# Designing a helical minibinder against an EthD domain

A proline sits partway along a helix on the target, an EthD domain-containing protein from Pseudonocardiaceae. Its ring and the neighbouring valine, leucine and methionine form a nonpolar ridge with polar residues around it. A 63-residue minibinder lies across this ridge.

Target sequence: MYKWNEFLTRRADFTPEQFSEYWTNVHAPLVMSVPGVRKHAIRYVQQHNTGLVPEGVPAAPYDGVVEVWFESMETFQAIADSENWDAALKDVDNFADTSKTVVLITTEEVVYEQ

Starting binder: MTIMEAAEEALERLDAEFFYEKMLEYLQKVLRETGNPEVVRRIADGLYTRLEIIEREIERRRQ

The predicted pose of the binder on its target:
């Protein structure tokens, strides 16, 4: 199982609140219109930056993290080949500075759990 | 009603005008809450993209 971690920076003319509003209320419905997402995404989470940082800790230069769990790279390709995918990708430019977007694909090991 | 809920309801009803009415209500709310017309314009663009997808899917279901 893999996880897609995509780090988003808001557009310069958006406040953090406007970024989060668009992302959840306007963009997420477009993502959910992609049949491959409904079929193959195991879990889809939006992580919204709270702005909370301990004193002396450098803040991350991102406003949000897209987290998507999927089974395999073939499954990811099936999502990316699905109808409406290009429209959902293009819509990211409406609320994020895509020149700053970076992606990290991970596997996970659970070291501790309460 | 959220935009996502409105989209699902419009598809179930086969009624794109239902979604269009909800998106106009949402845009009016955003206009009142923000003083930034560029933000409103971008939201409208995203909502019209979703509407176009709804219209295509409804047409498919009627065939």
């Amino acid at each position: 199982m893999y996880k897609w971690n995509e780090f988003l920076t808001r557009r310069a003319d958006f406040t953090p609140e406007q970024f989060s509003e668009y992302w959840t209320n306007v963009h997420a419905p477009l993502v959910m219109s992609v049949p491959g997402v409904r079929k193959h995404a195991i879990r889809y989470v939006q992580q919204h930056n709270t702005g909370l940082v301990p004193e002396g800790v450098p803040a991350a230069p991102y406003d949000g993290v897209v987290e998507v769990w999927f089974e395999s790279m073939e499954t990811f390709q099936a999502i990316a080949d699905s109808e409406n995918w290009d429209a959902a990708l293009k819509d990211v430019d409406n609320f994020a500075d895509t020149s700053k977007t970076v992606v990290l694909i991970t596997t996970e090991e659970v070291v501790y759990e309460q | 009603m959220t935009i996502m809920e409105a989209a699902e309801e419009a598809l179930e009803r086969l009624d794109a005008e239902f979604f269009y009415e909800k998106m106009l209500e949402y845009l009016q709310k955003v206009l009142r809450e923000t003083g930034n017309p560029e933000v409103v314009r971008r939201i409208a663009d995203g909502l019209y993209t979703r509407l176009e997808i709804i219209e295509r899917e409804i047409e498919r279901r009627r065939q």

All structures and binding outcomes here are computed predictions, not measurements.

The proline is target P29. Binder helix 1 meets it through I3 and M4, while helix 2 brings Y26 to target E21, N25 and V26. Helix 3 runs the length of the site, from target R11 and F14 to E83 and N84. Each round edits the parent sequence, meaning the best design so far.

## Round 1: M4F and I53L

The predicted change in binding for M4F with I53L is a large decrease. In helix 1, M4 rests against target A28, P29 and M32, whereas phenylalanine keeps only P29. In helix 3, leucine retains I53's contact with target N84 but loses S33. Binder I3 and Y26 also lose packing. Both replacements are hydrophobic, so shape may be the problem, though neither can be blamed individually. The parent sequence stays.

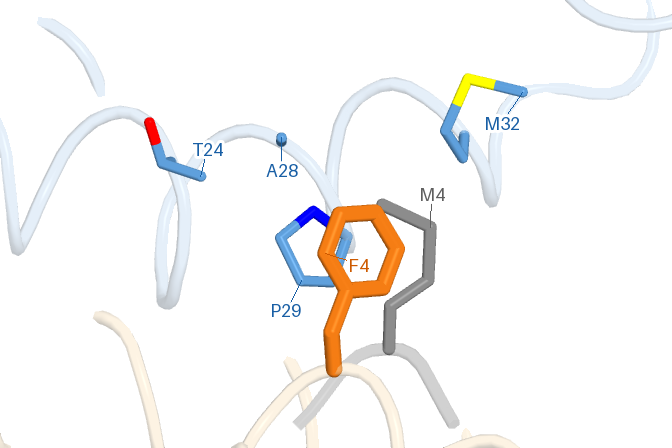
M4F near target A28, P29 and M32, with the old side chain in gray, the new one in orange and target residues in blue. These views use one predicted model apiece and draw its polar contacts as dashes; the text goes by what most predictions agree on, which may be fewer bonds.

## Round 2: E38Y

Against the parent sequence, E38Y roughly ties on predicted affinity. E38, early in helix 3, lies close to the like-charged target D13, which tyrosine only grazes. Removing that repulsion might help, but binder D45 also loses its contacts with target N94, and the effects may cancel. The edit is not kept.

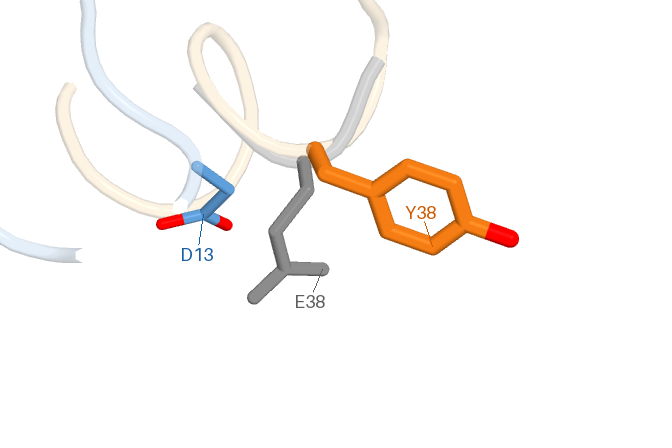
E38Y beside target D13.

## Round 3: I43L

I43L looks like a step backward in the prediction. I43 in helix 3 bridges target Y22 and V26, while leucine touches only Y22. Binder I3 and M4 lose some ridge contacts too. Moving the branch one carbon outward seems to spoil the fit, so isoleucine stays.

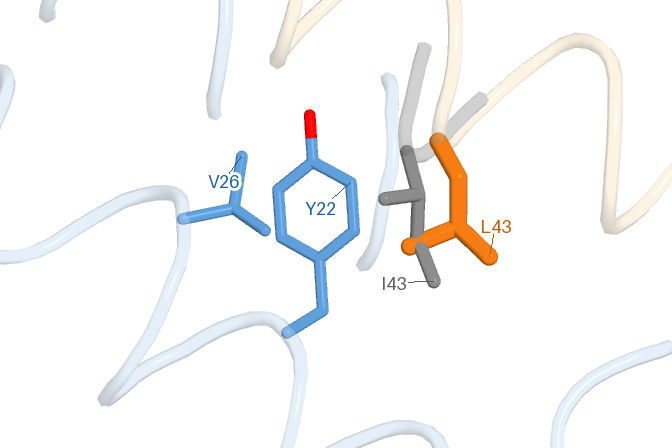
I43L with target Y22 and V26.

## Round 4: D45E and L47F

With D45E and L47F, both in helix 3, computed affinity falls below that of the parent sequence. D45 hydrogen-bonds to target N94, but the longer glutamate merely brushes it. Phenylalanine meets target V26 as leucine does, while binder Y26 loses V26 and gains a hydrogen bond to target N25. Either the lost bond or crowding around V26 could be responsible. Both edits are dropped.

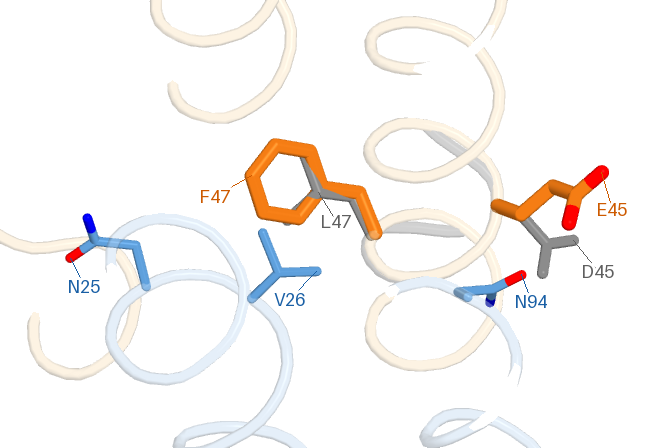
D45E and L47F with target N25, V26 and N94.

## Round 5: R42E

The model suggests that R42E leaves affinity far lower than before. R42 in helix 3 lies against target R11, F14 and N94, hydrogen-bonds to N94, and makes a backbone hydrogen bond with Y22. The variant has no reliable docked arrangement. Although an acid might seem a natural partner for R11, it offers little nonpolar surface to F14, and target D13 and D93 are nearby. R42 stays.

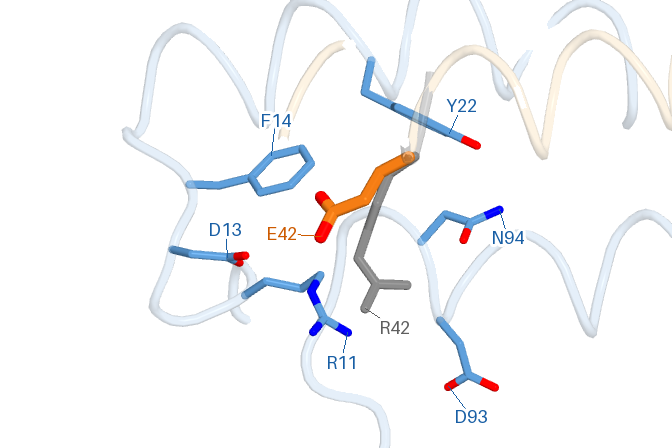
R42E, laid onto the parent sequence's pose, near target R11, F14, Y22 and N94.

## Round 6: M4E

For M4E, the predicted change in binding is a decrease. Glutamate gives up methionine's packing on target A28, P29 and M32, making only glancing contact with P29 and R38. Binder E8 also loses its salt bridge to R38. A carboxylate is probably a poor cover for this nonpolar patch, and the edit is discarded.

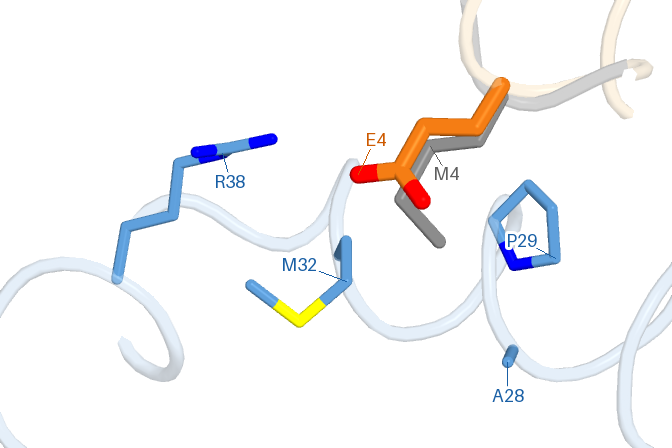
M4E with target A28, P29, M32 and R38.

## Round 7: N36D and I53Y

The variant with N36D and I53Y loses heavily to the parent sequence on predicted affinity. N36, in the loop before helix 3, lightly touches target D13, and I53 sits against target S33 and N84. The model cannot place this variant with confidence. Aspartate could repel D13, or tyrosine could be too bulky, but the pair does not separate these explanations. Neither edit is kept.

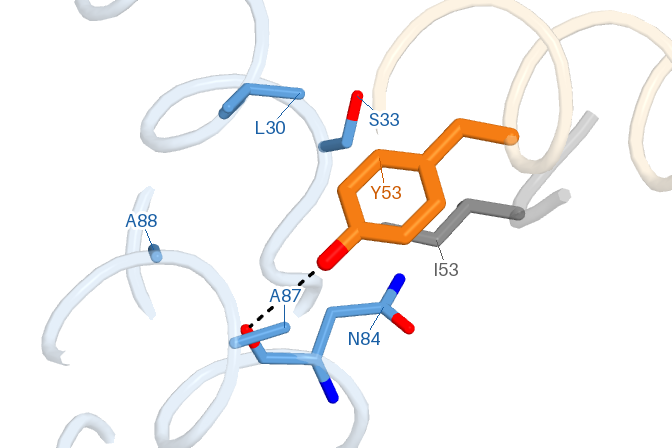
I53Y among target L30, S33, N84 and A87.

## Round 8: M4E and L47F

M4E with L47F looks like a long step backward in the model. This time E4 touches target M32 and forms a salt bridge with R38, though methionine's packing on A28 and P29 is gone. F47 keeps target V26, but binder Y26 loses it, as in round 4. The pair fares worse than M4E alone, suggesting that the larger ring adds a cost despite the new salt bridge. The parent sequence stays.

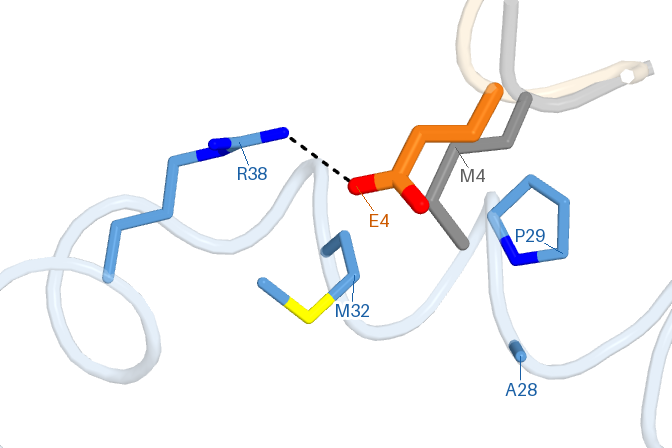
M4E with target A28, P29, M32 and R38.

## Round 9: I53V and R56K

With I53V and R56K, computed affinity drops far below that of the parent sequence. Both sit late in helix 3. Valine keeps target N84 but no longer reaches S33. Lysine only grazes target E83, losing arginine's salt bridge there and its hydrogen bond to N84. Helix 1 sheds ridge contacts as well. Arginine's broad guanidinium may serve two partners better than lysine's amine can, although its share of the loss is unknown. Both edits are dropped.

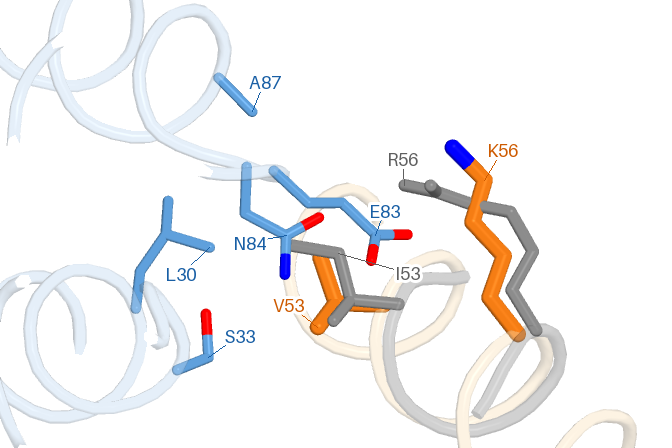
I53V and R56K near target S33, E83 and N84.

## Round 10: R42D

The model suggests that R42D leaves affinity much lower than before. As with glutamate, no dependable pose emerges to replace arginine's contacts with target R11, F14, Y22 and N94. Aspartate has even less nonpolar surface, and the two results together argue against an acid here. The edit is not kept.

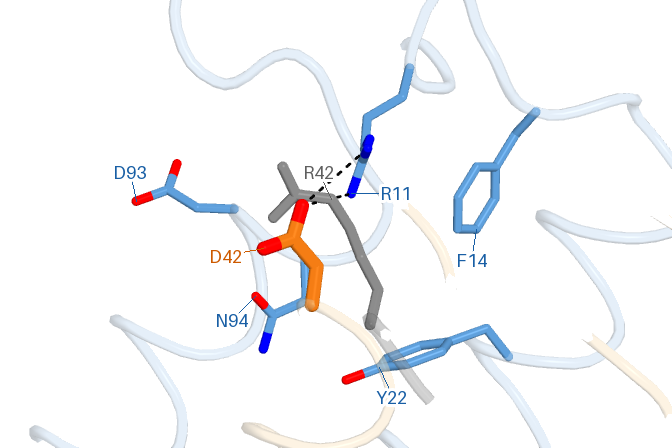
R42D near target R11, F14, Y22 and N94.

## Round 11: E8Q

The predicted effect of E8Q is weaker binding. E8 in helix 1 forms a salt bridge with target R38, which the similarly sized but neutral glutamine only skims. Binder Y26 also loses its packing, and R42 its backbone hydrogen bond, so the cost may reflect a wider shift as much as the missing charge. E8 stays.

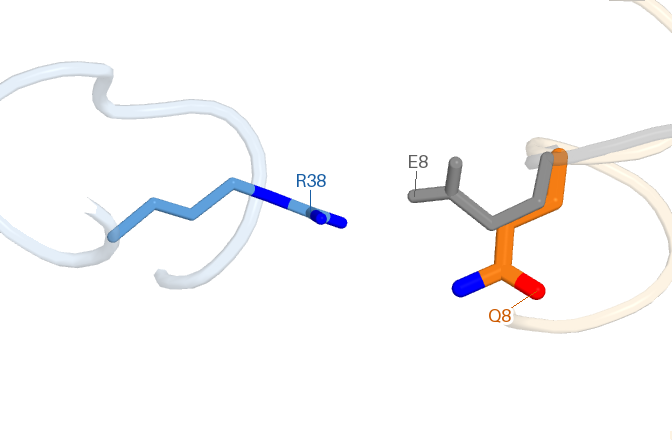
E8Q beside target R38.

## Round 12: L47I

Against the parent sequence, L47I loses by a wide margin on predicted affinity. Both residues touch target V26, and the only other change is that binder D45 is no longer close to the like-charged target D91. These contacts do not explain the loss. Isoleucine's branch near the backbone may suit the helix or its packing less well. Leucine is retained.

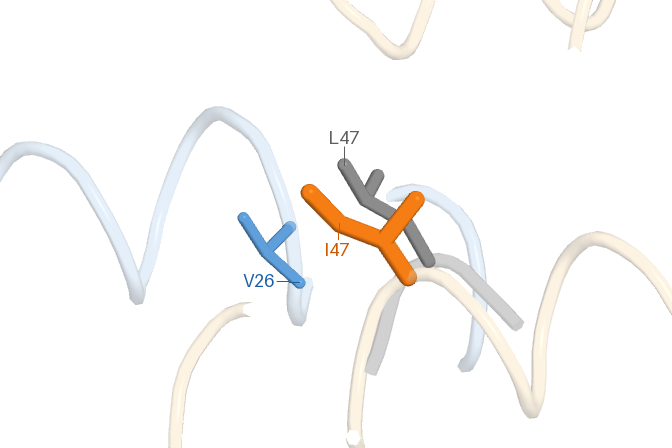
L47I beside target V26.

## Round 13: I43M

I43M looks like an improvement in the prediction. Methionine keeps isoleucine's contacts with target Y22 and V26 and adds E21, although binder D45 loses its packing against target N94. A long, unbranched side chain can plausibly follow this surface where leucine, in round 3, could not. I43M becomes part of the parent sequence.

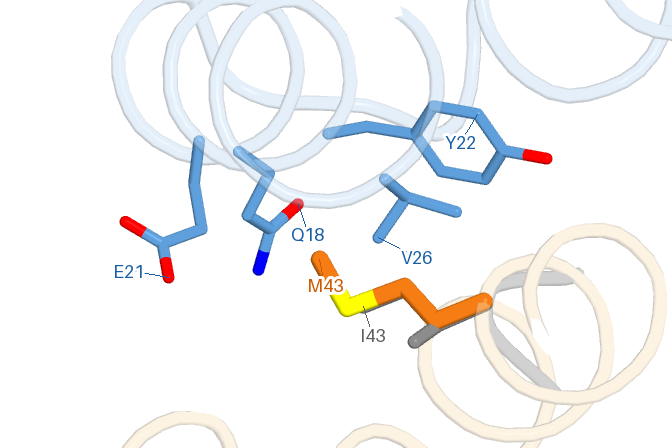
I43M with target E21, Y22 and V26.

## Round 14: M4Y and L47Y

With M4Y and L47Y, computed affinity falls well below that of the new parent sequence. Y4 keeps target A28 and P29 but loses M32. Y47 keeps target V26 and adds packing and a backbone hydrogen bond at N25. Meanwhile, binder I3 moves from P29 to N25, Y26 loses N25, and M43 loses E21. The rings may gain their contacts by displacing neighbours. Neither edit is kept.

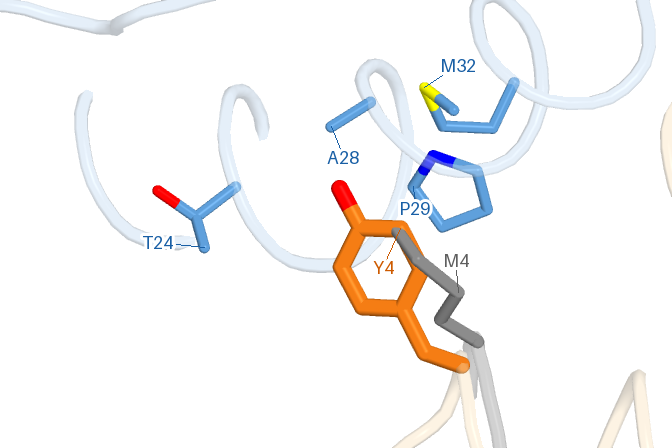
M4Y near target A28, P29 and M32.

## Round 15: E8Q

The model suggests that E8Q, now alongside M43, leaves affinity about where it was. The salt bridge to target R38 again shrinks to a light touch, but the other contacts hold. Compared with round 11, this suggests that the bridge's value depends on the rest of the interface. With no gain, E8 stays.

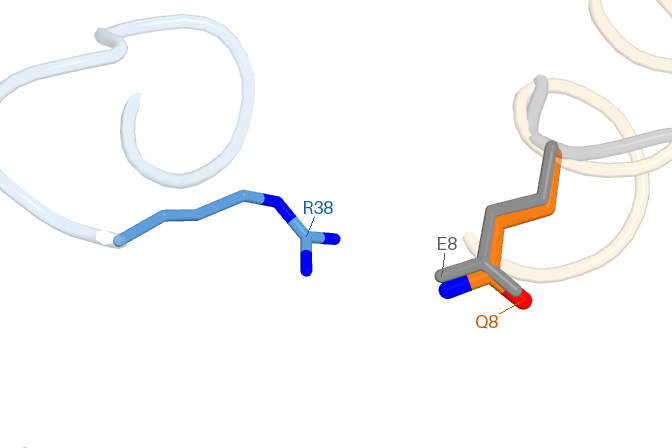
E8Q with target R38.

## Round 16: Y20E and R50L

For Y20E with R50L, the predicted change in binding is an increase. Position 20 in helix 2 has no consistent target contact before or after. In helix 3, leucine keeps R50's packing on target P29 and L30, but gives up S33 and a hydrogen bond to the P29 backbone. A hydrogen bond from binder T34 to target Q18, also seen at the start, reappears. Leucine may cover the ridge without the cost of burying a charge, though Y20E could contribute indirectly. Both edits are carried forward.

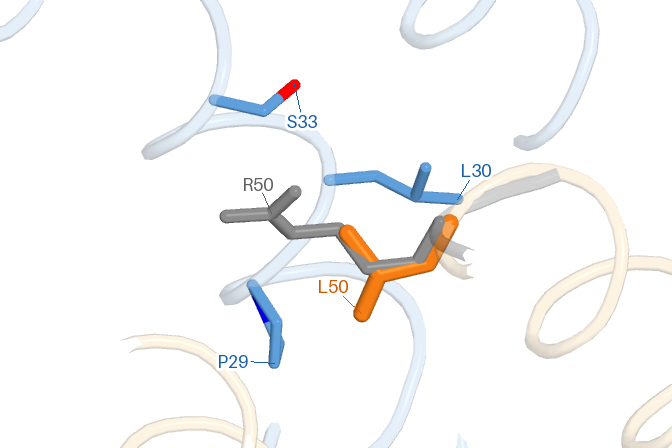
R50L with target P29, L30 and S33.

## Round 17: R42L and I53N

Against the parent sequence, R42L with I53N roughly ties on predicted affinity. L42 keeps the packing on target R11, F14 and N94 and the backbone hydrogen bond with Y22. It loses arginine's hydrogen bond to N94, but also the like-charge pairing with R11, and binder D45 gains a bond to N94. N53 still touches target N84 and now hydrogen-bonds to S33. The edits may offset each other, but positive charge at position 42 appears dispensable in this combination. The parent sequence stays.

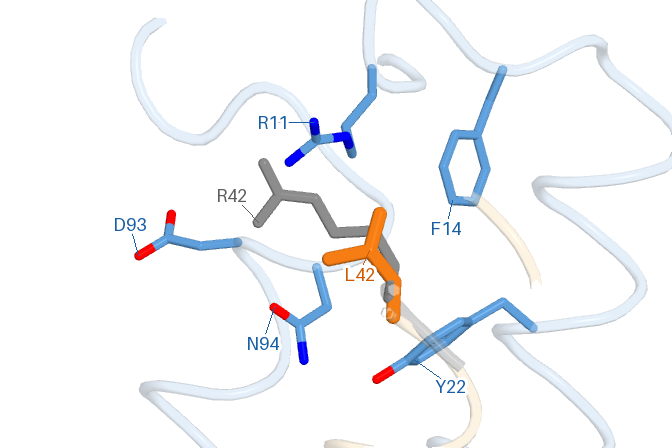
R42L near target R11, F14, Y22 and N94.

## The final design

The best design comes from round 16 and carries Y20E, I43M and R50L. Its predicted binding is far better than the starting binder's, and its interface is modelled with confidence.

Final binder: MTIMEAAEEALERLDAEFFEEKMLEYLQKVLRETGNPEVVRRMADGLYTLLEIIEREIERRRQ

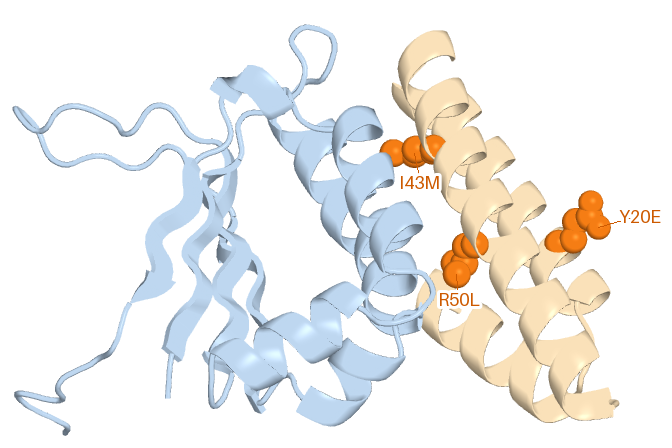
The final complex, with the target in pale blue, the binder in pale orange and the side chains changed by Y20E, I43M and R50L as orange spheres.

## What this target wants from a binder

The predictions favor well-fitted, nonaromatic hydrophobic side chains along the ridge. That means binder M4 over target A28, P29 and M32, M43 across E21, Y22 and V26, and L47 against V26. L50 on target P29 and L30 is also favored, though tested only with Y20E. Binder position 42 appears to need nonpolar surface for target F14, supplied by arginine's stem or by leucine.

Toward the edges, the predictions favor keeping binder R56 and R60 opposite target E83, although R60 is never varied. At binder position 53, isoleucine and asparagine both reach target S33 and N84, and asparagine appears tolerated alongside R42L. The salt bridge from binder E8 to target R38 seems optional once M43 is present.

The predictions disfavor acids at binder positions 4 and 42, leucine at 43 and isoleucine at 47. Aromatic rings at 4, 47 and 53 also appear only in losing variants, though always with a second edit. Even a swap between isomers can be costly in the model, so shape deserves as much attention as hydrophobicity.